The starting design is an antibody Fv modelled against the helices of the flagellar protein FliS from Rhodothermales.

Target sequence: MSTVHPMRKYQEQAVLSASPEQLILKLYDLGIAACRRNDRPKVRAVLVELMSALNFEAGGELAERLYALYEFCLRESAIGDIAVVQRILEGLREAWHEGVVMARAA

Starting design: VH: EVQLVQSGAEVKKPGSSVKVSCKASGGSIRNPRFSWVRQAPGQGLEWMGAILPIFGRINYAQKFQGRVTITADESTSTAYMELSSLRSEDTAVYYCARSEFGGGPFAYWGQGTLVTVSS VL: NFMLTQPHSVSESPGKTVTISCTRSSGSIGYDAFQWYQQRPGSAPTTVIYEDTKRPSGVPDRFSGSIDSSSNSASLTISGLKTEDEADYYCQSFEYRRAIFIFGGGTKLTVL

Predicted starting complex, target first:
């Protein structure tokens, strides 16, 4: 039945256990990588997922600002400068990662 | 490796409700988006709604707003779709479908659940 | 919301090329990724094109997707038609402001 290597099974289980914050970091990583290879359809797909993940009720003004920034990136990925999108995603990733680190230390 | 297994066919009377399940094996339902898509006999695909369980986000197509409820149970890796106030035009095959992380296509589809609404 | 309009049916002979159109009724086609699904009778749909032009593993390179901004449409092109390509084909896009998916009406491909 199973020819799955033990390491592969572990990786699948680890993904299943990932926190929401770590999945957002993964989305940023996917978007950044897509920007670097000029894969505009993937950049758009990642941005749409980030927008749909927002919680406006809990996030308030921050969620509104993130939505506006993601929508700007969506336009830039279609008709503008993908390098601008990359820089924005990199900045957001860094800020998000710092927030995750601070939450764990608390 | 990821498989979506849906509950069996159902025969329902008009005015009743149906709840279809979609169990994910080989993966958690937390990470990806699960959509429900139906197809009436001889008709096209119709998106009903989706849940993004890890973020608690649920979206419905306007046509089904108020009649459809989509939920997920993380402990059993199962997504659910409940459609109420059934009518004969709700006779259809109901699919669950999973899009991969990053907003890609519906990469995995369940086998479909036939719901027949007849008096 | 917008609609995705496909021809109801197309037909062509084995070995030939067919193109199935998918026209977006409003708003620019360039903001959302487009997918194409193949559905054979009695089966669940399967992806043949995603993110406008990409093929999943196992999909032959005779399947191709394209976007035409001037006509606000996406297209699925199948070259070297085989009888096994006879199926229903659906385009799909995403309306990001409401986070909803929209399917085209579907196209029945007959290979004569």
């Amino acid at each position: 039945m199973s020819t799955v290597h033990p390491m592969r099974k572990y990786q699948e289980q680890a993904v299943l256990s990932a926190s929401p914050e770590q999945l957002i970091l993964k989305l940023y990583d996917l978007g950044i990588a897509a920007c670097r290879r000029n894969d505009r359809p993937k950049v758009r797909a990642v941005l749409v997922e980030l927008m749909s993940a927002l919680n406006f009720e809990a996030g308030g003004e921050l969620a509104e600002r993130l939505y506006a920034l993601y929508e700007f990136c969506l336009r830039e990925s279609a008709i503008g400068d993908i390098a601008v999108v990359q820089r924005i995603l990199e900045g957001l990733r860094e800020a998000w990662h710092e927030g995750v680190v601070m939450a764990r230390a608390a | 490796e990821v498989q979506l297994v849906q509950s069996g066919a159902e025969v329902k009377k008009p005015g009743s409700s149906v709840k279809v399940s979609c169990k994910a094996s080989g993966g958690s339902i937390r990470n990806p988006r699960f959509s429900w898509v139906r197809q009436a006999p001889g008709q096209g695909l119709e998106w009903m709604g989706a849940i993004l369980p890890i973020f608690g986000r649920i979206n419905y197509a306007q046509k089904f707003q108020g009649r459809v409820t989509i939920t997920a149970d993380e402990s059993t890796s199962t997504a659910y779709m409940e459609l109420s106030s059934l009518r004969s035009e709700d006779t259809a095959v109901y699919y669950c479908a999973r899009s991969e992380f990053g907003g890609g296509p519906f990469a995995y589809w369940g086998q479909g659940t036939l719901v027949t609404v007849s008096s | 919301n917008f609609m995705l309009t496909q021809p109801h049916s197309v037909s062509e002979s084995p070995g030939k090329t067919v193109t199935i159109s998918c026209t977006r009724s409003s708003g620019s086609i360039g903001y959302d990724a487009f997918q194409w699904y193949q559905q054979r009778p009695g089966s669940a749909p399967t992806t043949v094109i995603y993110e406008d032009t990409k093929r999943p593993s196992g999909v032959p390179d005779r399947f191709s997707g394209s976007i035409d901004s001037s006509s606000n449409s996406a297209s699925l092109t199948i070259s070297g038609l085989k009888t096994e390509d006879e199926a229903d084909y659906y385009c799909q896009s995403f309306e990001y402001r409401r986070a909803i998916f929209i399917f085209g009406g579907g196209t029945k491909l007959t290979v004569l």

Binder residues carry H: (heavy chain) or L: (light chain), and target residues have no prefix. Numbering is sequential along each chain. All structures and effects here come from computational prediction, not measurement.

On the heavy side, H:Ile54, H:Phe55 and H:Phe101 cover a hydrophobic patch including Pro20, Leu23, Ile24 and Leu27, while H:Arg33 pairs with Glu49. The light chain forms salt bridges with Asp39, Lys42, Arg44 and Glu71. This design is the current lead until a variant improves on it.

Problem: Do H:Gly103Glu and L:Tyr96Gly do anything to predicted binding at all?

Solution: Yes, they weaken it greatly. In CDR-L3, L:Tyr96 lies against Met51 and Leu74 and hydrogen-bonds to Glu71, while H:Gly103 in CDR-H3 grazes Ala45 and Glu49. The variant cannot be placed reliably. Losing the ring or bringing an acid near Glu49 could be responsible.

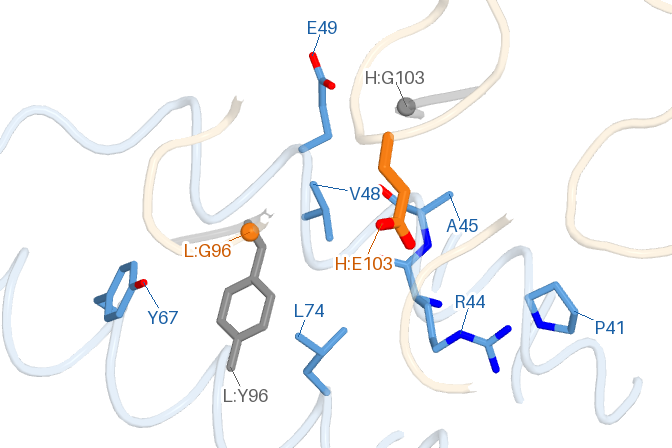
L:Tyr96Gly and H:Gly103Glu are overlaid on the earlier pose, with old side chains gray, new ones orange, and target residues including Glu49 and Leu74 blue. Only one of the repeated predictions is pictured each time, with dashes for its possible hydrogen bonds; some don't hold up in repeat predictions, and the text doesn't count them.

Problem: Does H:Phe55Ser improve complementarity with the target?

Solution: No, predicted binding worsens. This CDR-H2 phenylalanine rests on Pro20, Ile24 and Ala53, and with serine the binding mode becomes uncertain. A small polar group probably cannot cover that nonpolar surface.

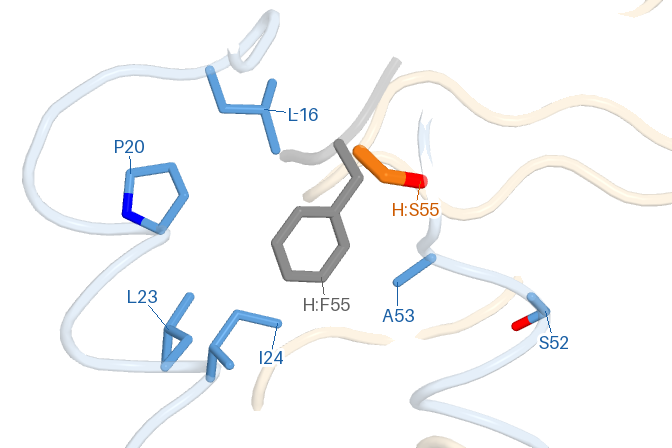
H:Phe55Ser is shown with Pro20, Ile24 and Ala53.

Problem: Does binding get worse or better with H:Arg57Thr and L:Glu51Ser?

Solution: Much worse, the prediction says. H:Arg57 hydrogen-bonds to the backbone of Ser52 and Leu54, and L:Glu51 in CDR-L2 pairs with Lys42. No dependable pose emerges. Short, neutral replacements plausibly lose both interactions, though their effects cannot be separated.

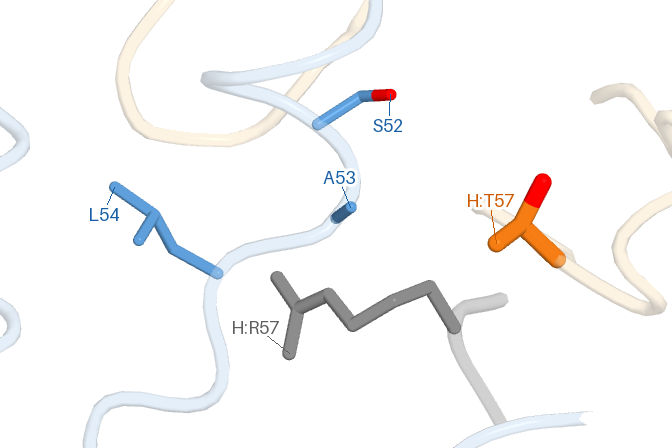
H:Arg57Thr is shown with Ser52, Ala53 and Leu54.

Problem: If H:Gly103Leu is made, is the result a stronger or weaker binder?

Solution: Neither; it is predicted to be comparable, so the starting design remains the current lead. Where glycine brushes Ala45 and Glu49, leucine finds no lasting partner. The pose shifts, and H:Phe101 trades Leu23 and Lys26 for Val46 and Glu49.

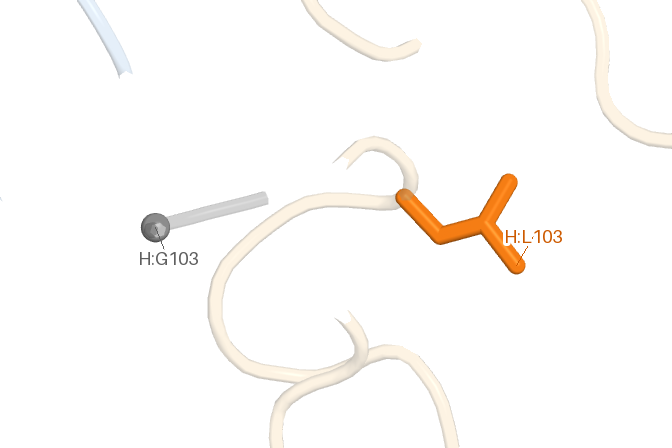
H:Gly103Leu is shown with the old binder overlaid on the new pose.

Problem: Does H:Leu52Arg have any effect on predicted binding?

Solution: Yes, it strengthens it greatly, and this variant becomes the current lead. The CDR-H2 leucine touches Ala53, whereas arginine forms a salt bridge with Glu49. The H:Gly102 backbone also gains a hydrogen bond to Glu49, and H:Phe101 leaves Leu23 and Lys26 for Ala45. Better pairing of the target's carboxylate probably outweighs the lost packing in this setting.

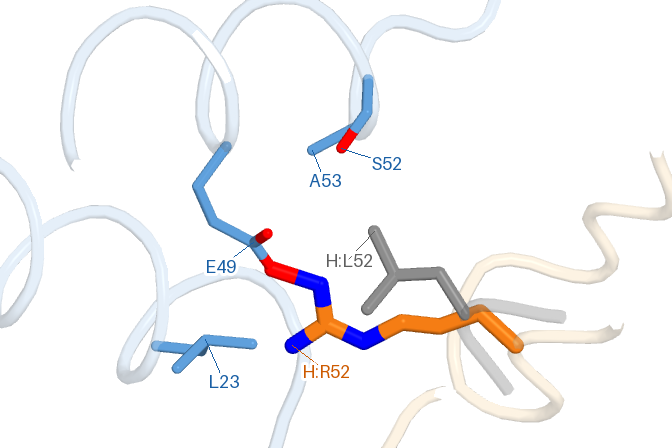
H:Leu52Arg is shown with Glu49, Ser52 and Ala53.

Problem: Do H:Arg57Val, H:Glu100Phe, L:Glu51Met and L:Arg97Trp improve the fit at the interface?

Solution: No, predicted binding worsens sharply. In the current lead, H:Arg57 bonds to the target backbone, L:Glu51 pairs with Lys42, L:Arg97 pairs with Glu71, and H:Glu100 skims Glu49. Hydrophobic replacements cannot supply those salt bridges, a likely cause, although there is no trustworthy pose to inspect.

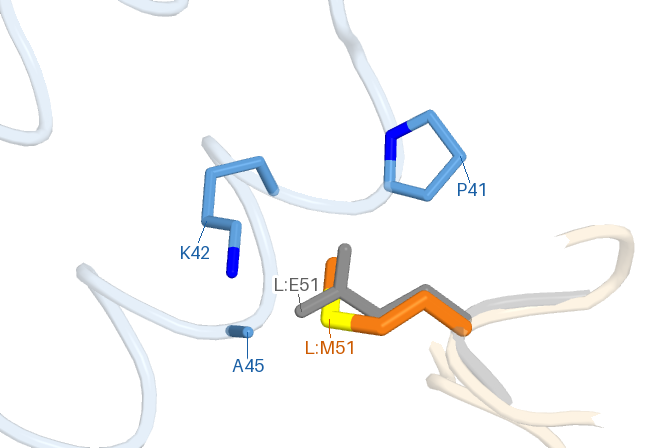
L:Glu51Met is overlaid on the earlier pose beside Pro41, Lys42 and Ala45.

Problem: Is binding expected to get worse or better with H:Gly103Met and L:Pro56Met?

Solution: Worse, most likely. H:Met103 settles against Val48, which glycine hardly reaches, and neither L:Pro56 nor its replacement holds the target. L:Glu51 loses its packing against Lys42, while H:Phe101 gains Leu27. These contacts do not clearly explain the decline.

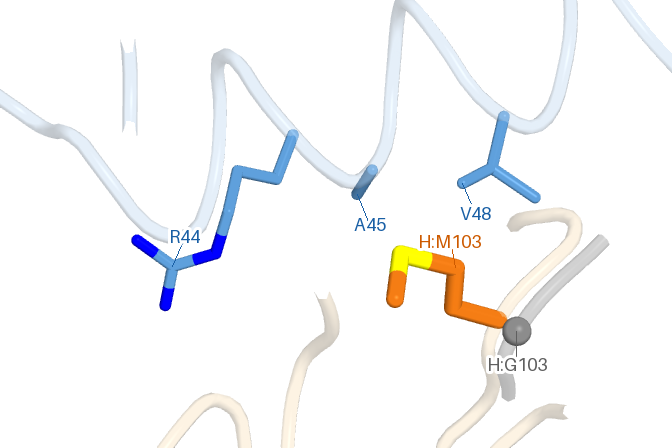
H:Gly103Met is shown with Arg44, Ala45 and Val48.

Problem: Would H:Arg52Lys, H:Arg57Gln, L:Glu51Asp and L:Phe94Met give a stronger or weaker binder?

Solution: Far weaker, as modelled. H:Lys52 keeps the Glu49 salt bridge and L:Met94 still meets Val48. However, H:Gln57 merely leans on Ser52, without arginine's bonds to the backbone, and L:Asp51 loses the Lys42 bridge. Reach may matter here, since aspartate has glutamate's charge but is one carbon shorter.

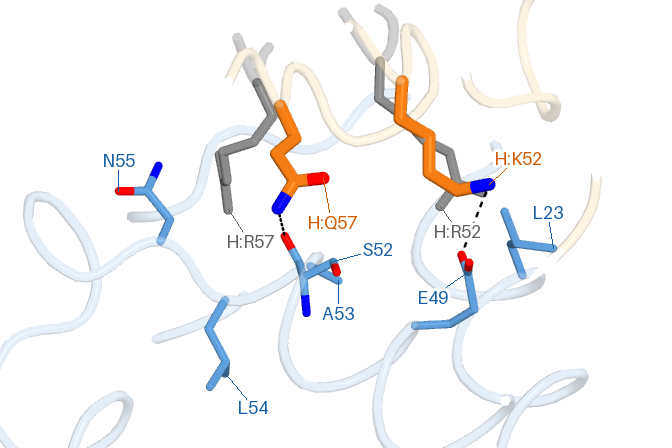
H:Arg57Gln and H:Arg52Lys are shown with Glu49, Ser52 and Leu54.

Problem: Do H:Arg52Tyr, H:Arg98Tyr, H:Phe101Arg and L:Ser57Leu change predicted binding at all?

Solution: Yes, they weaken it severely, leaving the pose unresolved. The mutations remove the H:Arg52 bridge to Glu49 and put a charge where H:Phe101 nestles among Leu30, Ala45 and Val46. Both are plausible causes. H:Arg98 and L:Ser57 make no consistent target contact, but could matter indirectly.

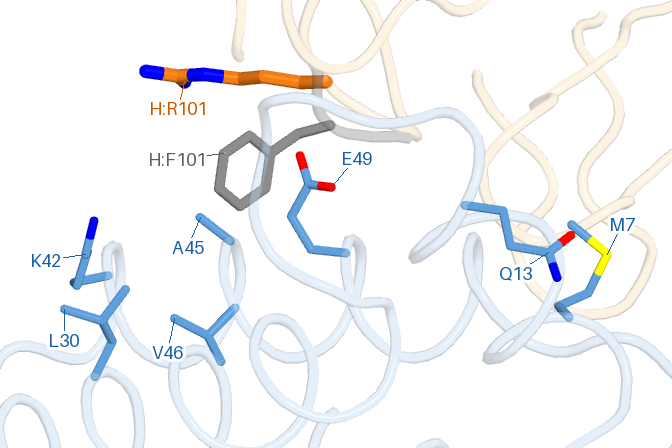
H:Phe101Arg is shown with Leu30, Lys42, Ala45 and Val46.

Problem: Do H:Asn31Tyr and H:Gly103Ser improve complementarity?

Solution: Yes, predicted binding improves, and both carry forward into the current lead. H:Tyr31 in CDR-H1 contacts Leu23 as asparagine does, and H:Ser103 grazes Ala45 instead of Val48. The ring may cover Leu23 better, but the contacts leave the gain largely unexplained: hydrogen bonds to Ser52 and Arg44 disappear elsewhere, as does the H:Ile54 contact with Pro20.

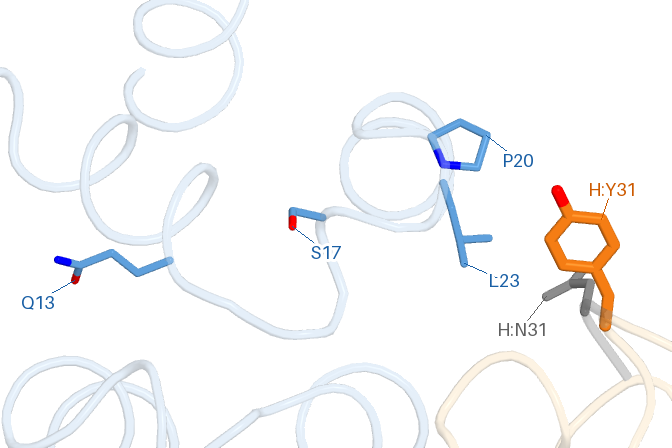
H:Asn31Tyr is shown with Ser17, Pro20 and Leu23.

Problem: Does binding get worse or better with H:Gly104Leu, L:Asp32Ser, L:Ala33Val and L:Ala99Ile?

Solution: Better, by prediction, making this variant the current lead. All four positions start with little or no target contact. Now H:Leu104 lies against Ala45 and Glu49, L:Val33 against Arg44 and Ala45, and L:Ile99 against Ser52, while the L:Ser32 backbone hydrogen-bonds to Arg44. H:Arg33 also regains Glu49 and Ser52, though H:Phe101 loses Leu30. Larger aliphatic groups probably fill gaps along the helix, but no single mutation can be credited.

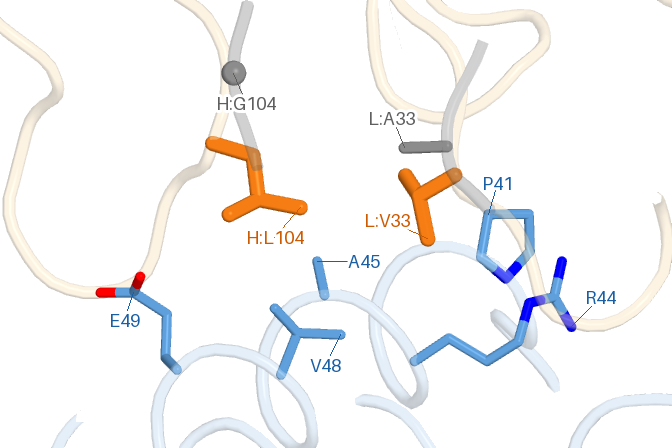
L:Ala33Val and H:Gly104Leu are shown with Arg44, Ala45 and Glu49.

Problem: With L:Arg97Lys, would you call the binder stronger or weaker?

Solution: Neither; computed binding is comparable, and the current lead keeps arginine. Its salt bridge with Glu71 gives way to a lysine that only brushes Tyr67 and Glu71, suggesting that this bridge adds little here.

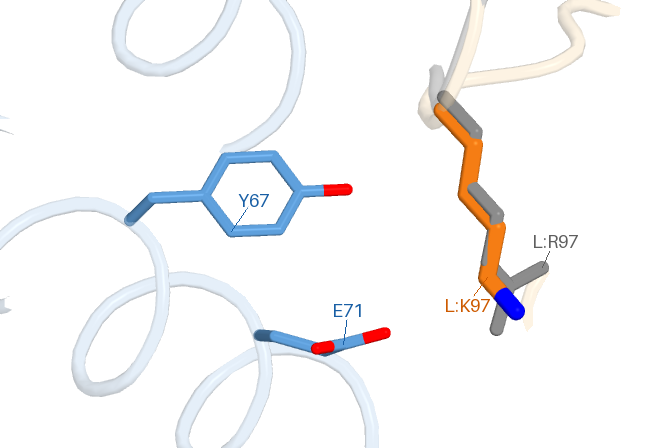
L:Arg97Lys is shown with Tyr67 and Glu71.

Problem: Do H:Arg30Ile, H:Phe55Leu, H:Gly102Ala and L:Tyr96Leu do anything to predicted binding?

Solution: Yes, they weaken it. H:Leu55 keeps Ala53 but exchanges Pro20 and Ile24 for Leu23. L:Leu96 retains Met51 and Leu74, yet both it and L:Arg97 lose Glu71. The H:Ala102 backbone holds Lys42 but no longer Glu49, and H:Ile30, like the arginine, stays off the target. Leucine may be an incomplete substitute for either ring, though the lost backbone bond could also contribute.

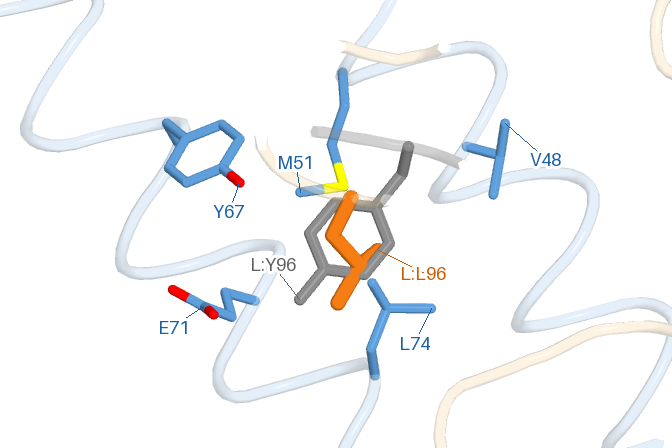
L:Tyr96Leu is shown with Met51, Tyr67, Glu71 and Leu74.

Problem: Do H:Arg52Leu, L:Tyr31Phe, L:Lys54Phe and L:Ile99Leu make the interface more complementary?

Solution: No, modelled binding worsens. H:Leu52 gives up the Glu49 salt bridge, and L:Phe54 touches Asp39 without lysine's complementary charge. L:Phe31 preserves tyrosine's contacts with Leu74, Arg75 and Ala78, while L:Leu99 moves from Ser52 to Met51. Losing the charge pairs together is a plausible cause, but neither is isolated.

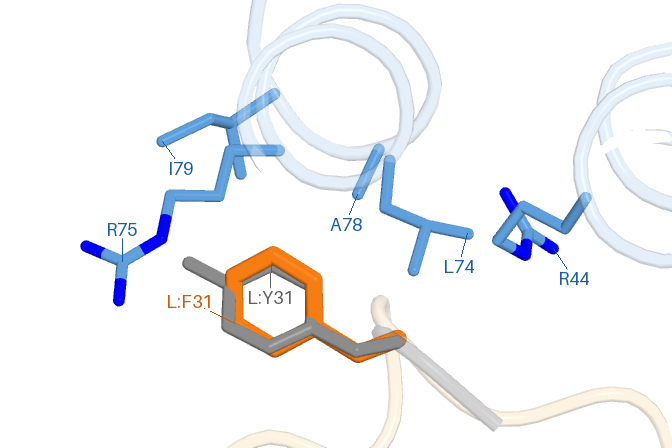
L:Tyr31Phe is shown with Leu74, Arg75 and Ala78.

Problem: Is predicted binding worse or better with H:Tyr31Asn, H:Arg52Leu, H:Pro53Asn and L:Phe94Tyr?

Solution: Most likely neither, so the current lead stays. H:Asn31 leaves Leu23 and bonds to the backbone of Val15 instead of Ala18. L:Tyr94 keeps Val48, and H:Asn53, like proline, has no stable target partner. Glu49 loses its bonds to H:Arg52 and H:Gly102 at no apparent net cost. Perhaps H:Arg33 and the added aliphatic packing now make H:Arg52 less important, or the other mutations compensate.

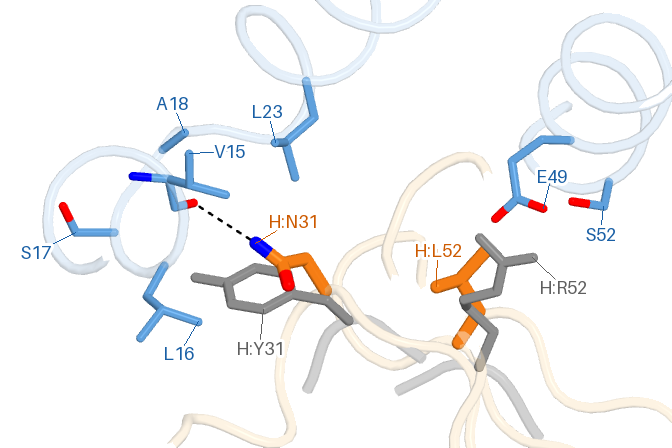
H:Tyr31Asn and H:Arg52Leu are shown with Val15, Ala18, Leu23 and Glu49.

Problem: If H:Arg33Gly and L:Tyr31Thr are made, is the binder stronger or weaker?

Solution: Neither; it is expected to bind much as before and is not carried forward. H:Gly33 loses Glu49 and Ser52, and L:Thr31 keeps Arg75 but not Leu74 or Ala78. H:Arg52 still pairs with Glu49 and now also touches Ser52, which may cushion the loss.

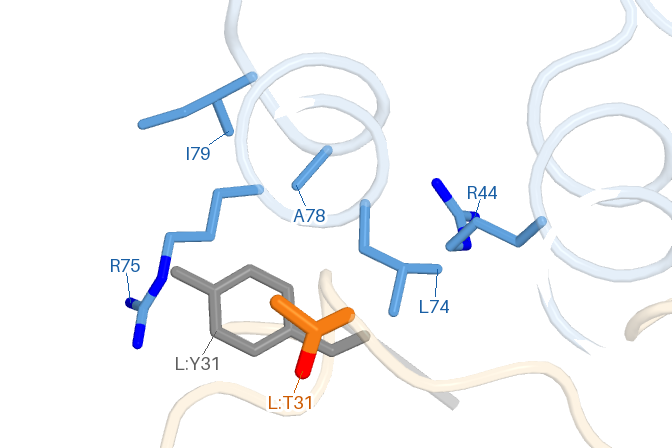
L:Tyr31Thr is shown with Leu74, Arg75 and Ala78.

Problem: Do H:Arg33Asn and H:Leu104Phe affect predicted binding at all?

Solution: Yes, they weaken it. H:Asn33 loses Glu49 and Ser52, while H:Phe104 keeps Ala45 but swaps Glu49 for Val48. Since the previous variant tolerates losing H:Arg33, the bulky ring may fit less well than leucine, although the two mutations are not tested separately.

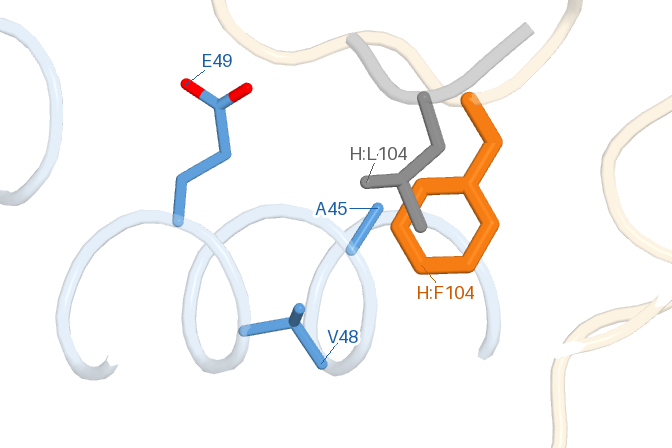
H:Leu104Phe is shown with Ala45, Val48 and Glu49.

The best design overall is the current lead, predicted to bind far better than the start. It carries H:Asn31Tyr, H:Leu52Arg, H:Gly103Ser, H:Gly104Leu, L:Asp32Ser, L:Ala33Val and L:Ala99Ile, and its interface is modelled with confidence.

Final design: VH: EVQLVQSGAEVKKPGSSVKVSCKASGGSIRYPRFSWVRQAPGQGLEWMGAIRPIFGRINYAQKFQGRVTITADESTSTAYMELSSLRSEDTAVYYCARSEFGSLPFAYWGQGTLVTVSS VL: NFMLTQPHSVSESPGKTVTISCTRSSGSIGYSVFQWYQQRPGSAPTTVIYEDTKRPSGVPDRFSGSIDSSSNSASLTISGLKTEDEADYYCQSFEYRRIIFIFGGGTKLTVL

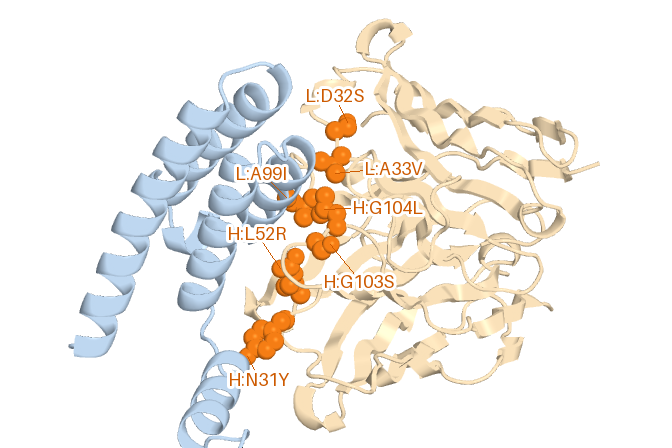
The final complex shows the target in pale blue and the binder in pale orange, with mutated side chains as orange spheres.

Against FliS, the predictions favor a positive charge beside Glu49. H:Arg52 gives the only gain traced to a single mutation, although later variants tolerate losing either it or H:Arg33 while the other remains. They also favor hydrophobic cover from Pro20 to Leu27, supplied by H:Ile54, H:Phe55 and H:Phe101, and a ring that can hydrogen-bond, L:Tyr96, by Met51, Glu71 and Leu74. Along the helix from Arg44 to Ser52, the aliphatic H:Leu104, L:Val33 and L:Ile99 are favored as a group with L:Ser32.

Combined mutations suggest keeping long, charged side chains at H:Arg57, L:Glu51 and L:Lys54, to reach the Leu54 backbone, Lys42 and Asp39 respectively. The predictions argue against serine in place of H:Phe55 and show no benefit from large residues at heavy-chain position 103. More tentatively, they discourage shrinking L:Tyr96, putting a charge in place of H:Phe101, enlarging H:Leu104 to a ring, or removing several polar contacts at once.